# Designing a minibinder against an antirestriction protein

The target is an antirestriction protein from Alphaproteobacteria.

Target sequence: MEFLPKLFGTSLTIIGENSVYTFMEQLCSDYNGGFWQFFETDDGALYMAPDGPARMKLAWDGNGFEGEMSNDAAGIIATLFALSHMSMAFRGADQLAEHYHRLLDFAAEHEDSRMIFAAID

Starting binder sequence: SAELYHPPDSELSPEEREIRRAQRRFFRFLGAHAASDDPEVWREIFEGLQELLDLLQRKAARGNPMAAEIAARVRELAPTLRAFMERRAEERAQ

Modelled complex:
């Protein structure tokens, strides 16, 4: 199965892709498109992340978060925002909440865990 | 691992930037409001989807291949959104 259908479900792939871009645009004022890589962890967490720059500044007006982190952590944050928002909107798509929680478990072990959890608080 | 490219606005033609603005507007509105139970909000979502499709169809008719490709993907959204709207209405009735 292709990555985006695996992450968001076949019927929600275009919504998911655009949600990730939209949240990254809102989170990162310096974001101006670019390449994104797909990741599947050993425990089956799924996320996508921008290929650079290696350090990114994110801010979220909703909770007052501001921080600097790796591009990998920024990608995890954008993916968590998309999954969380979509799981609330598309309640019958139970895989979204499952993927959200699996990615949270991975994020808890991440080098930038403190930044990730501060961003999504 | 596979990769995906999200072109910067500066790399887009004027027509492609118009498409990008319309996509951005629709998906931001959808993302901000898709959790709503308000029928008026969902009417606005479907109207926004139709406006996006109309723009893409006009651009595709003028020979824009990007518009034609995006139109095909977006056309499939309406049944999906309607199904989720109906599920939310059923949940409210229960």
């Amino acid at each position: 199965m292709e990555f985006l259908p695996k992450l968001f479900g076949t019927s929600l792939t275009i919504i998911g892709e655009n949600s990730v871009y939209t949240f990254m645009e809102q989170l990162c004022s310096d974001y101006n498109g670019g390449f994104w890589q797909f990741f599947e962890t050993d425990d089956g967490a799924l996320y996508m992340a921008p290929d650079g720059p290696a350090r990114m500044k994110l801010a979220w007006d909703g909770n007052g978060f501001e921080g600097e982190m790796s591009n990998d952590a920024a990608g995890i944050i954008a993916t968590l925002f998309a999954l969380s928002h979509m799981s609330m909107a598309f309640r019958g798509a139970d895989q979204l909440a499952e993927h959200y929680h699996r990615l949270l478990d991975f994020a808890a072990e991440h080098e930038d865990s403190r930044m990730i959890f501060a961003a999504i608080d | 691992s596979a990769e995906l490219y999200h072109p910067p606005d500066s790399e887009l033609s004027p027509e492609e930037r118009e498409i990008r603005r319309a996509q951005r507007r629709f998906f931001r509105f959808l993302g901000a409001h898709a959790a709503s139970d308000d029928p008026e909000v969902w009417r606005e979502i479907f109207e926004g989807l139709q406006e996006l499709l109309d723009l893409l169809q006009r651009k595709a008719a003028r020979g824009n291949p990007m518009a034609a490709e995006i139109a095909a993907r977006v056309r499939e959204l309406a049944p999906t959104l309607r199904a989720f709207m109906e599920r939310r209405a059923e949940e409210r009735a229960q």

Every structure and binding outcome described here is a computational prediction, not a measurement.

## Step 1: F27L and A35L

In the binder's first helix, Phe27 lies against target Ile14, Ile15 and Asn18. Ala35, in the following loop, grazes target Met88 and Ala89. The verdict on the double leucine mutant: probably a worse binder.

Leu35 rests on target Met88, but Leu27 trades both isoleucines for target Thr22. Leucine may be too small to cover the ring's hydrophobic patch. The starting sequence remains the working design.

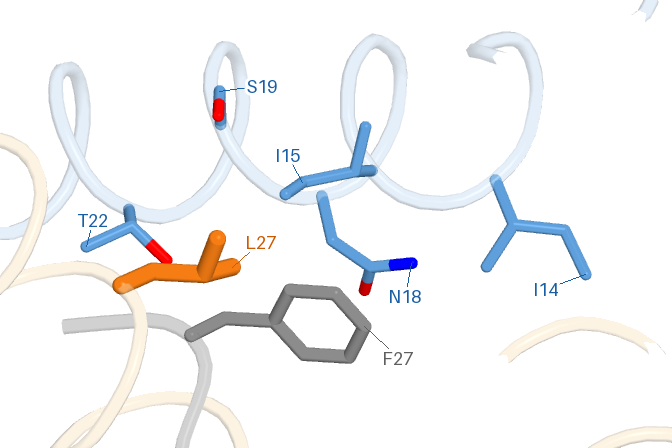
F27L near target Ile14, Ile15, Asn18 and Thr22, with the old side chain gray, the new one orange and target residues blue. Throughout, dashed lines are the polar contacts of just the one model drawn; the text goes by what most predictions agree on, which may be fewer bonds.

## Step 2: S1R and R73K

The binder's Ser1 brushes target Phe38, while Arg73, in the third helix, touches target Ile14 and forms a salt bridge with Glu17. When evaluated, these mutations neither help nor hurt predicted binding.

Arg1 makes only glancing contacts. Lys73 keeps Ile14 but loses the salt bridge, which therefore seems dispensable. Neither mutation is kept.

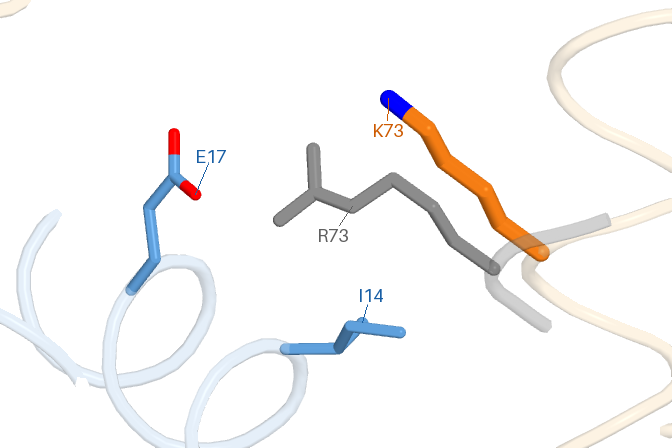
R73K beside target Ile14 and Glu17.

## Step 3: S1A and L30R

Ser1 is changed again, together with Leu30, which sits in the first helix against target Ile15. The pair is expected to weaken binding greatly.

Ala1 has no stable contact, and the binder shifts, leaving Arg30 loosely near target Trp60 and Gly62. Binder Arg28 loses its contacts with target Thr22 and Glu25. A charge at a hydrophobic contact is the likelier cause, and the pair is discarded.

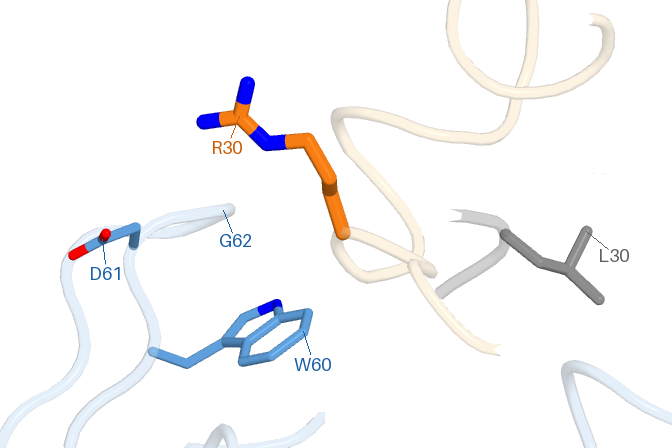
L30R near target Trp60, Asp61 and Gly62, with the old binder laid onto the new pose.

## Step 4: A2V and E91Q

Binder Ala2 skims the target strand from Trp36 to Phe38, and Glu91, in the third helix, forms a salt bridge with target Arg91. The prediction: probably a neutral change.

Val2 settles against target Phe38, while Gln91 gives up the bridge. The effects may cancel, or both may be minor. The working design is unchanged.

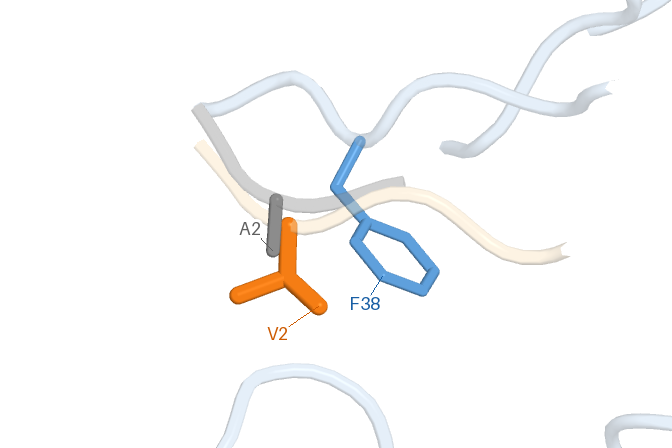
A2V beside target Phe38.

## Step 5: E3Q and L4P

These mutations fall in the binder's short strand. Glu3 touches target Phe35 and hydrogen-bonds to Gln37. Leu4 contacts target Glu17, Tyr21 and Phe38 and pairs with the Trp36 backbone. Evaluation shows neither a gain nor a loss in predicted binding.

Gln3 hydrogen-bonds instead to target Asp51 and the Trp36 backbone. Pro4 lies against target Trp36, Phe38 and Met48 and keeps the backbone bond, which its carbonyl can still accept. Preserved strand pairing may explain the tolerance. The pair is not adopted.

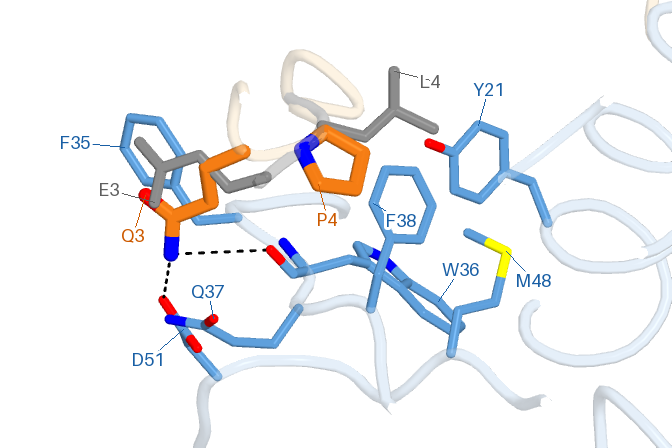
L4P and E3Q among target Tyr21, Phe35, Trp36, Gln37, Phe38, Met48 and Asp51.

## Step 6: A32Q, A34N, R73K and F84N

Binder Ala32 lightly touches target His85, Ala34 lies close to Ala89 and Phe90, and Arg73 meets Ile14 and Glu17. In the third helix, Phe84 covers target Leu12, Phe90 and Ala93. The set is expected to leave binding as it is.

Gln32 finds no lasting partner, Asn34 meets target Ala89, and Lys73 again loses the salt bridge. Asn84 retains target Phe90 and hydrogen-bonds to the Ala89 backbone, suggesting that position 84 does not need a ring. None is kept.

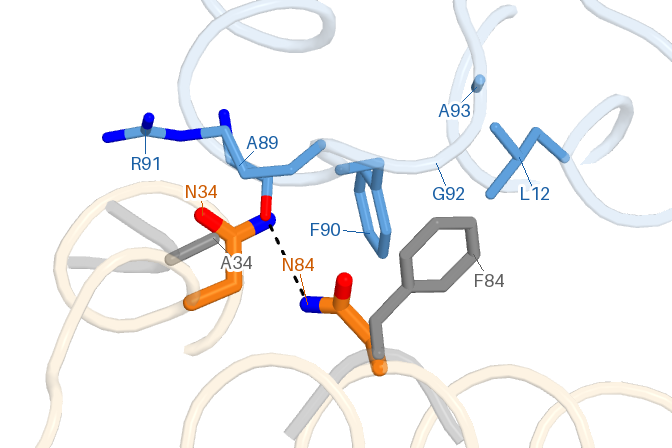
F84N and A34N near target Leu12, Ala89, Phe90 and Ala93.

## Step 7: G31M and A35D

Gly31, in the binder's first helix, offers only a backbone hydrogen bond to target His85. Ala35 makes slight contact with target Met88 and Ala89. The verdict: probably a better binder.

Met31 loses that bond but reaches target Ser19, Phe23, Met86 and Phe90, while Asp35 rests against Met88. A flexible, nonpolar side chain plausibly fills space that glycine leaves empty, although the two contributions are not separated. Both enter the working design.

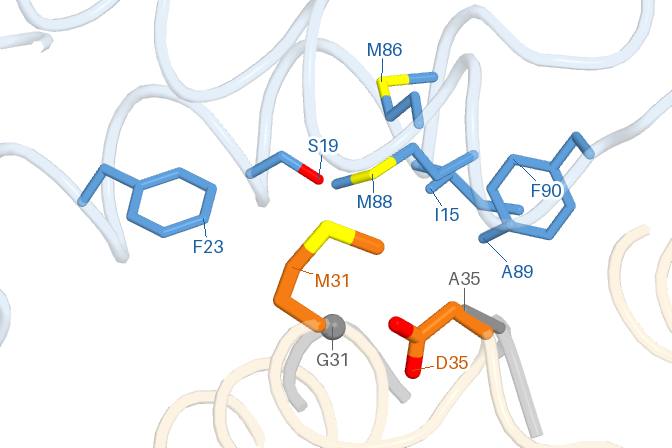
G31M and A35D among target Ser19, Phe23, Met86, Met88 and Phe90.

## Step 8: E3G and R73K

Binder Glu3 contacts target Phe35 and Gln37, hydrogen-bonding to the latter. Arg73 now touches only target Ile14. On evaluation, the pair helps predicted binding.

Gly3 merely skims the target strand, and Lys73 keeps Ile14. The contacts do not explain the gain. R73K has appeared in neutral sets, which points toward E3G without isolating it. Both are carried forward.

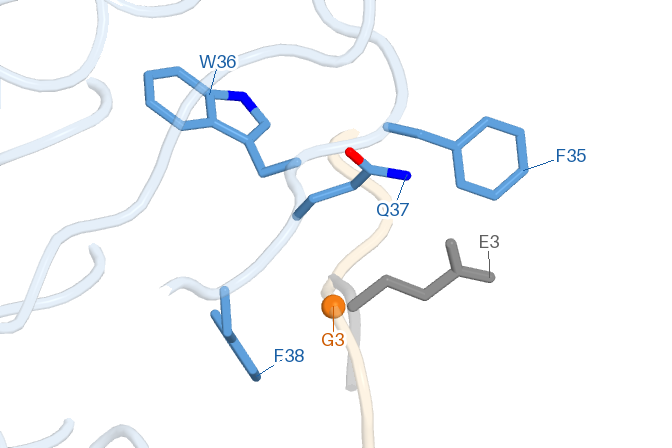
E3G alongside target Phe35, Trp36, Gln37 and Phe38.

## Step 9: F27L and A34F

Binder Phe27 now rests on target Ile15 and Asn18, and Ala34 sits at the edge of target Ala89 and Phe90. These mutations are expected to weaken binding sharply.

Leu27 retains only Asn18, while Phe34 presses against target Met88 and Ala89. Binder Met31 moves from target Ser19 toward His85. Lost hydrophobic cover at 27 and crowding at 34 could both contribute. The pair is dropped.

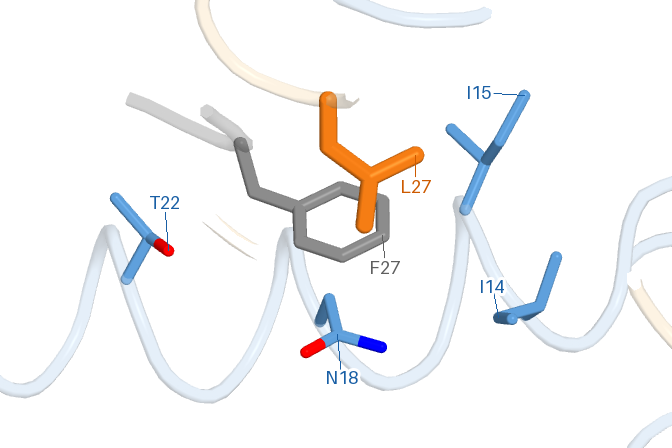
F27L near target Ile14, Ile15, Asn18 and Thr22.

## Step 10: R28L and L30I

In the first helix, Arg28 lies along target Thr22 and Gln26, and Leu30 touches target Ile15. The prediction: probably no real change in binding.

Leu28 only brushes Thr22, whereas Ile30 keeps Ile15 and adds target Phe90. Binder Met31 exchanges target Ser19 and Phe23 for Ile15 and His85. Gains and losses may balance, and isoleucine preserves the nonpolar character that arginine removed in step 3. The working design stands.

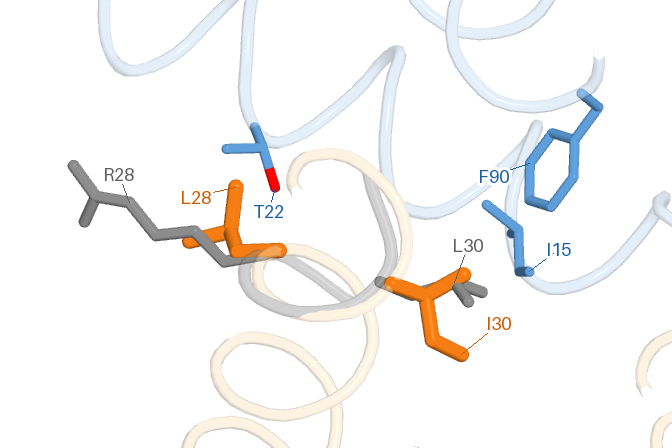
L30I and R28L near target Ile15, Thr22 and Phe90, with the old binder laid onto the new pose.

## Step 11: P7V, A34G, T80I and F84V

Binder Pro7 has no stable target contact, and Ala34 grazes target Ala89 and Phe90. In the third helix, Thr80 skims target Ser11 and Leu12, while Phe84 covers Leu12, Phe90 and Arg91. Evaluated together, the mutations help predicted binding.

Val7 remains uninvolved, and Gly34 only skirts the target. Ile80 meets target Ser11 and Phe90, and Val84 also touches Phe90. Nearby, binder Trp42 reaches target Ala89, while target Arg91 gains a backbone hydrogen bond from binder Asp35 and a salt bridge with binder Asp37.

Smaller residues at 34 and 84 may let the binder settle around this target loop, though no single mutation can be credited. All four join the working design.

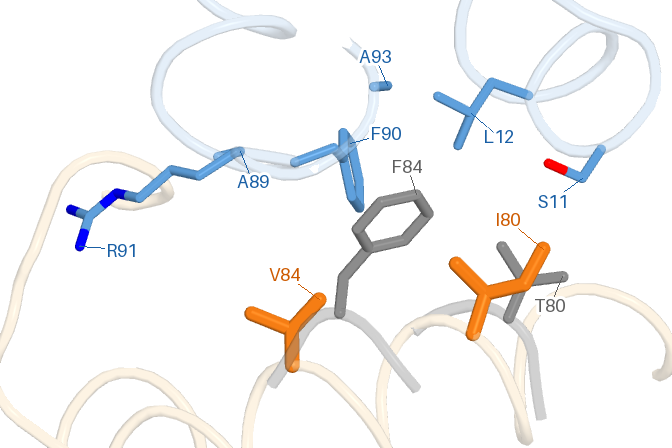
F84V and T80I around target Ser11, Leu12, Ala89, Phe90 and Arg91.

## Step 12: A2M and L30I

Binder Ala2 now forms a backbone hydrogen bond with target Phe38, and Leu30 has only slight contact with target Ile15. The pair is expected to leave binding unchanged.

Met2 keeps the bond, which needs no particular side chain, and Ile30 just reaches target Phe90. With little apparently gained or lost, neither is retained.

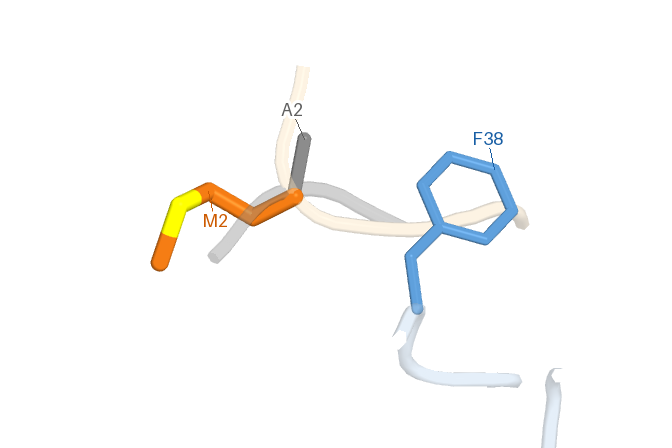
A2M beside target Phe38.

## Step 13: R28S, G34L, W42F and L81M

Binder Arg28 touches target Thr22, and Gly34 lies near target Met88 and Ala89. Trp42, in the second helix, rests on target Ala89, and Leu81, in the third, on Phe90. The verdict: probably a much worse binder.

Ser28 and Met81 make only faint contacts, and Phe42 leaves the target. Leu34 lies against target Ala89 and Phe90, and binder Asp35 loses its bond to target Arg91. As in step 9, bulk at 34 may crowd the loop, but the other losses could matter as much. The set is rejected.

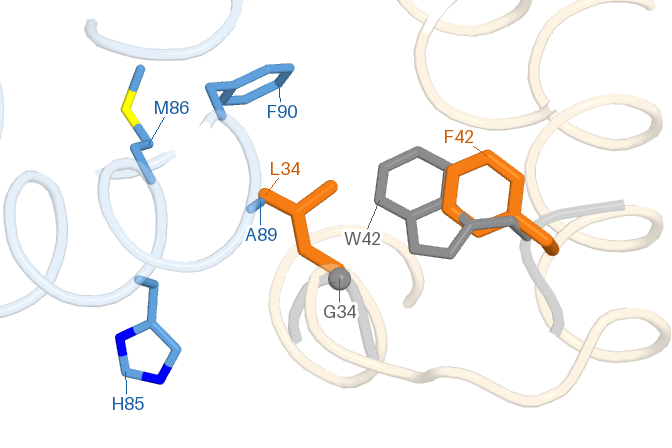
G34L and W42F near target His85, Met86, Ala89 and Phe90.

## Step 14: A2V, Y5S, M31L and E91Y

Binder Ala2 pairs with the target Phe38 backbone, and Tyr5 lies over target Gly34 and Phe35. Met31 contacts target Ser19, Phe23 and Met86, while Glu91 now only brushes target Arg91. On evaluation, the set hurts predicted binding severely.

Val2 and Tyr91 behave much like their predecessors. Ser5, however, scarcely reaches the target, and Leu31 exchanges Met86 for target Thr22. Binder Asp35, Trp42 and Ile80 also lose contacts with the target loop. Losing the tyrosine ring or methionine's reach is the likeliest cause. None is kept.

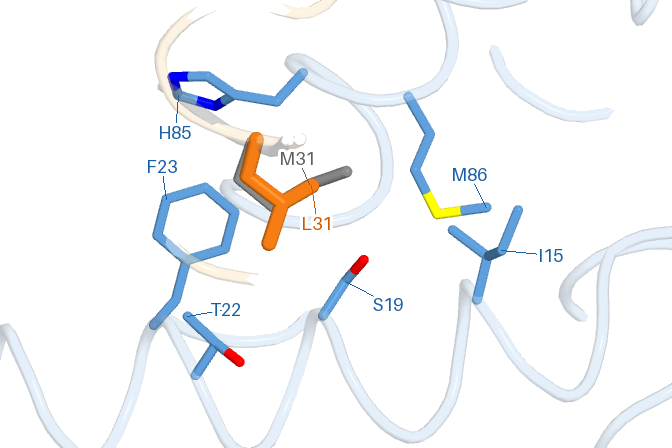
M31L among target Ser19, Thr22, Phe23 and Met86.

## Step 15: A2E, F27R, D35Q and I80V

Binder Ala2 pairs with target Phe38, and Phe27 covers Ile15 and Asn18. Asp35 touches target Met88 and bonds to Arg91, while Ile80 meets Ser11 and Phe90. The mutations are expected to weaken binding.

Glu2 keeps its backbone bond but approaches the like charge of target Glu2. Arg27 hydrogen-bonds to target Ser19 yet abandons Ile15, Gln35 loses Arg91, and Val80 falls short of Phe90. The new hydrogen bond apparently cannot offset these costs, and the set is discarded.

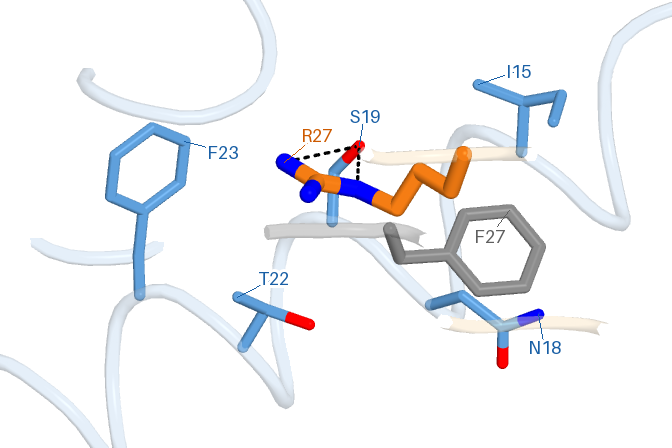
F27R near target Ile15, Asn18, Ser19 and Thr22.

## Step 16: S1T, A2L, L4M and K73R

Binder Ser1 and Ala2 lie by target Phe38, and Lys73 touches target Ile14. Binder Leu4 contacts target Leu4, Glu17 and Phe38 and pairs with Trp36. The prediction: probably a neutral change.

Thr1, Leu2 and Arg73 largely repeat the old contacts. Met4 leaves target Leu4 and spreads to Tyr21, Trp36 and Met48, with the backbone bond intact. The site seems to accept this flexible side chain without rewarding it, so the working design stays.

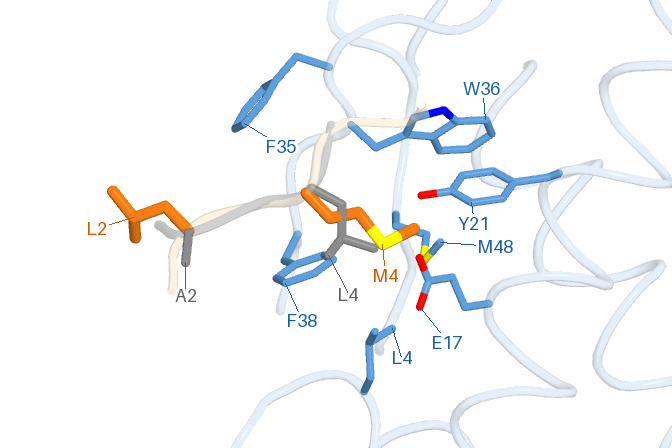
L4M and A2L near target Glu17, Tyr21, Trp36, Phe38 and Met48.

## Step 17: L4F and R88K

Binder Leu4 is changed along with Arg88, in the third helix, which hydrogen-bonds to the target Ala89 backbone and lies against Arg91 despite their like charges. When evaluated, the pair hurts predicted binding.

Phe4 keeps the strand pairing and target Phe38, but trades target Leu4 and Glu17 for Tyr21. Lys88 loses the hydrogen bond while remaining near the like charge, and binder Asp35 loses its bond to target Arg91. A ring may fit poorly at 4, or arginine's guanidinium group may be needed at 88. Neither mutation is kept.

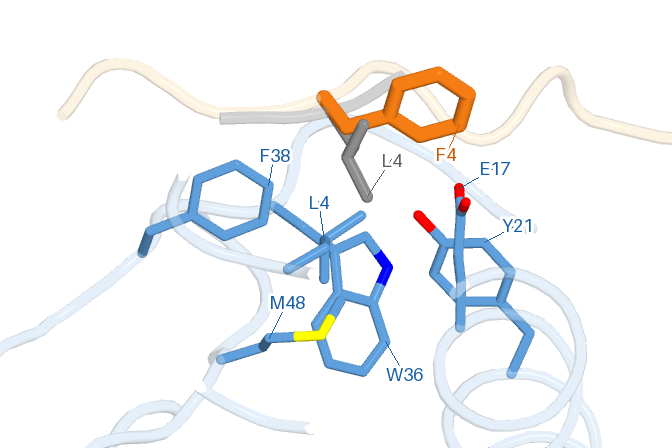
L4F among target Leu4, Glu17, Tyr21, Trp36 and Phe38.

## The final design

The best design is that of step 11, carrying E3G, P7V, G31M, A34G, A35D, R73K, T80I and F84V. Its interface is confidently modelled, and it is predicted to bind far better than the starting design.

Final binder sequence: SAGLYHVPDSELSPEEREIRRAQRRFFRFLMAHGDSDDPEVWREIFEGLQELLDLLQRKAARGNPMAAEIAAKVRELAPILRAVMERRAEERAQ

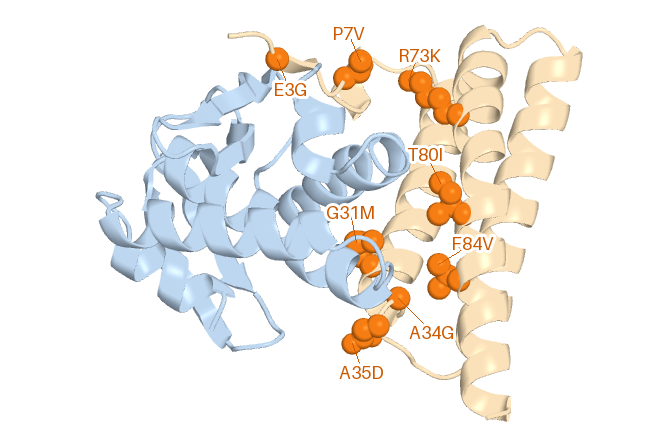
The final complex, with the target pale blue, the binder pale orange and side chains that differ from the start as orange spheres.

## What this target wants from a binder

Along target residues Gly34 to Phe38, the predictions favor backbone pairing through binder positions 2, 4 and 6. Position 2 accepts several nonpolar side chains, and the best design has glycine at 3. Leucine, methionine and proline are tolerated at 4, while Tyr5 and His6 supply ring contacts.

Against the target's helices, they favor phenylalanine at binder position 27 to cover target Ile15, an aliphatic residue at 30, and methionine at 31 to reach target Phe23 and Met86. Binder Leu77 and either lysine or arginine at 73 cover target Ile14.

Around target Ala89 to Arg91, they favor a small binder residue at 34, with Ile80, Leu81 and Val84 gathered on target Phe90 and Trp42 on Ala89. Binder Asp35 and Asp37 engage target Arg91, and binder Arg88 bonds to the loop's backbone.

Because mutations are always tested in groups, the cautions are inferences. The predictions disfavor arginine at binder position 30, leucine or arginine at 27, large hydrophobic residues at 34, and combinations that shrink Tyr5, replace Met31 or loosen the hold on the target's Arg91 loop.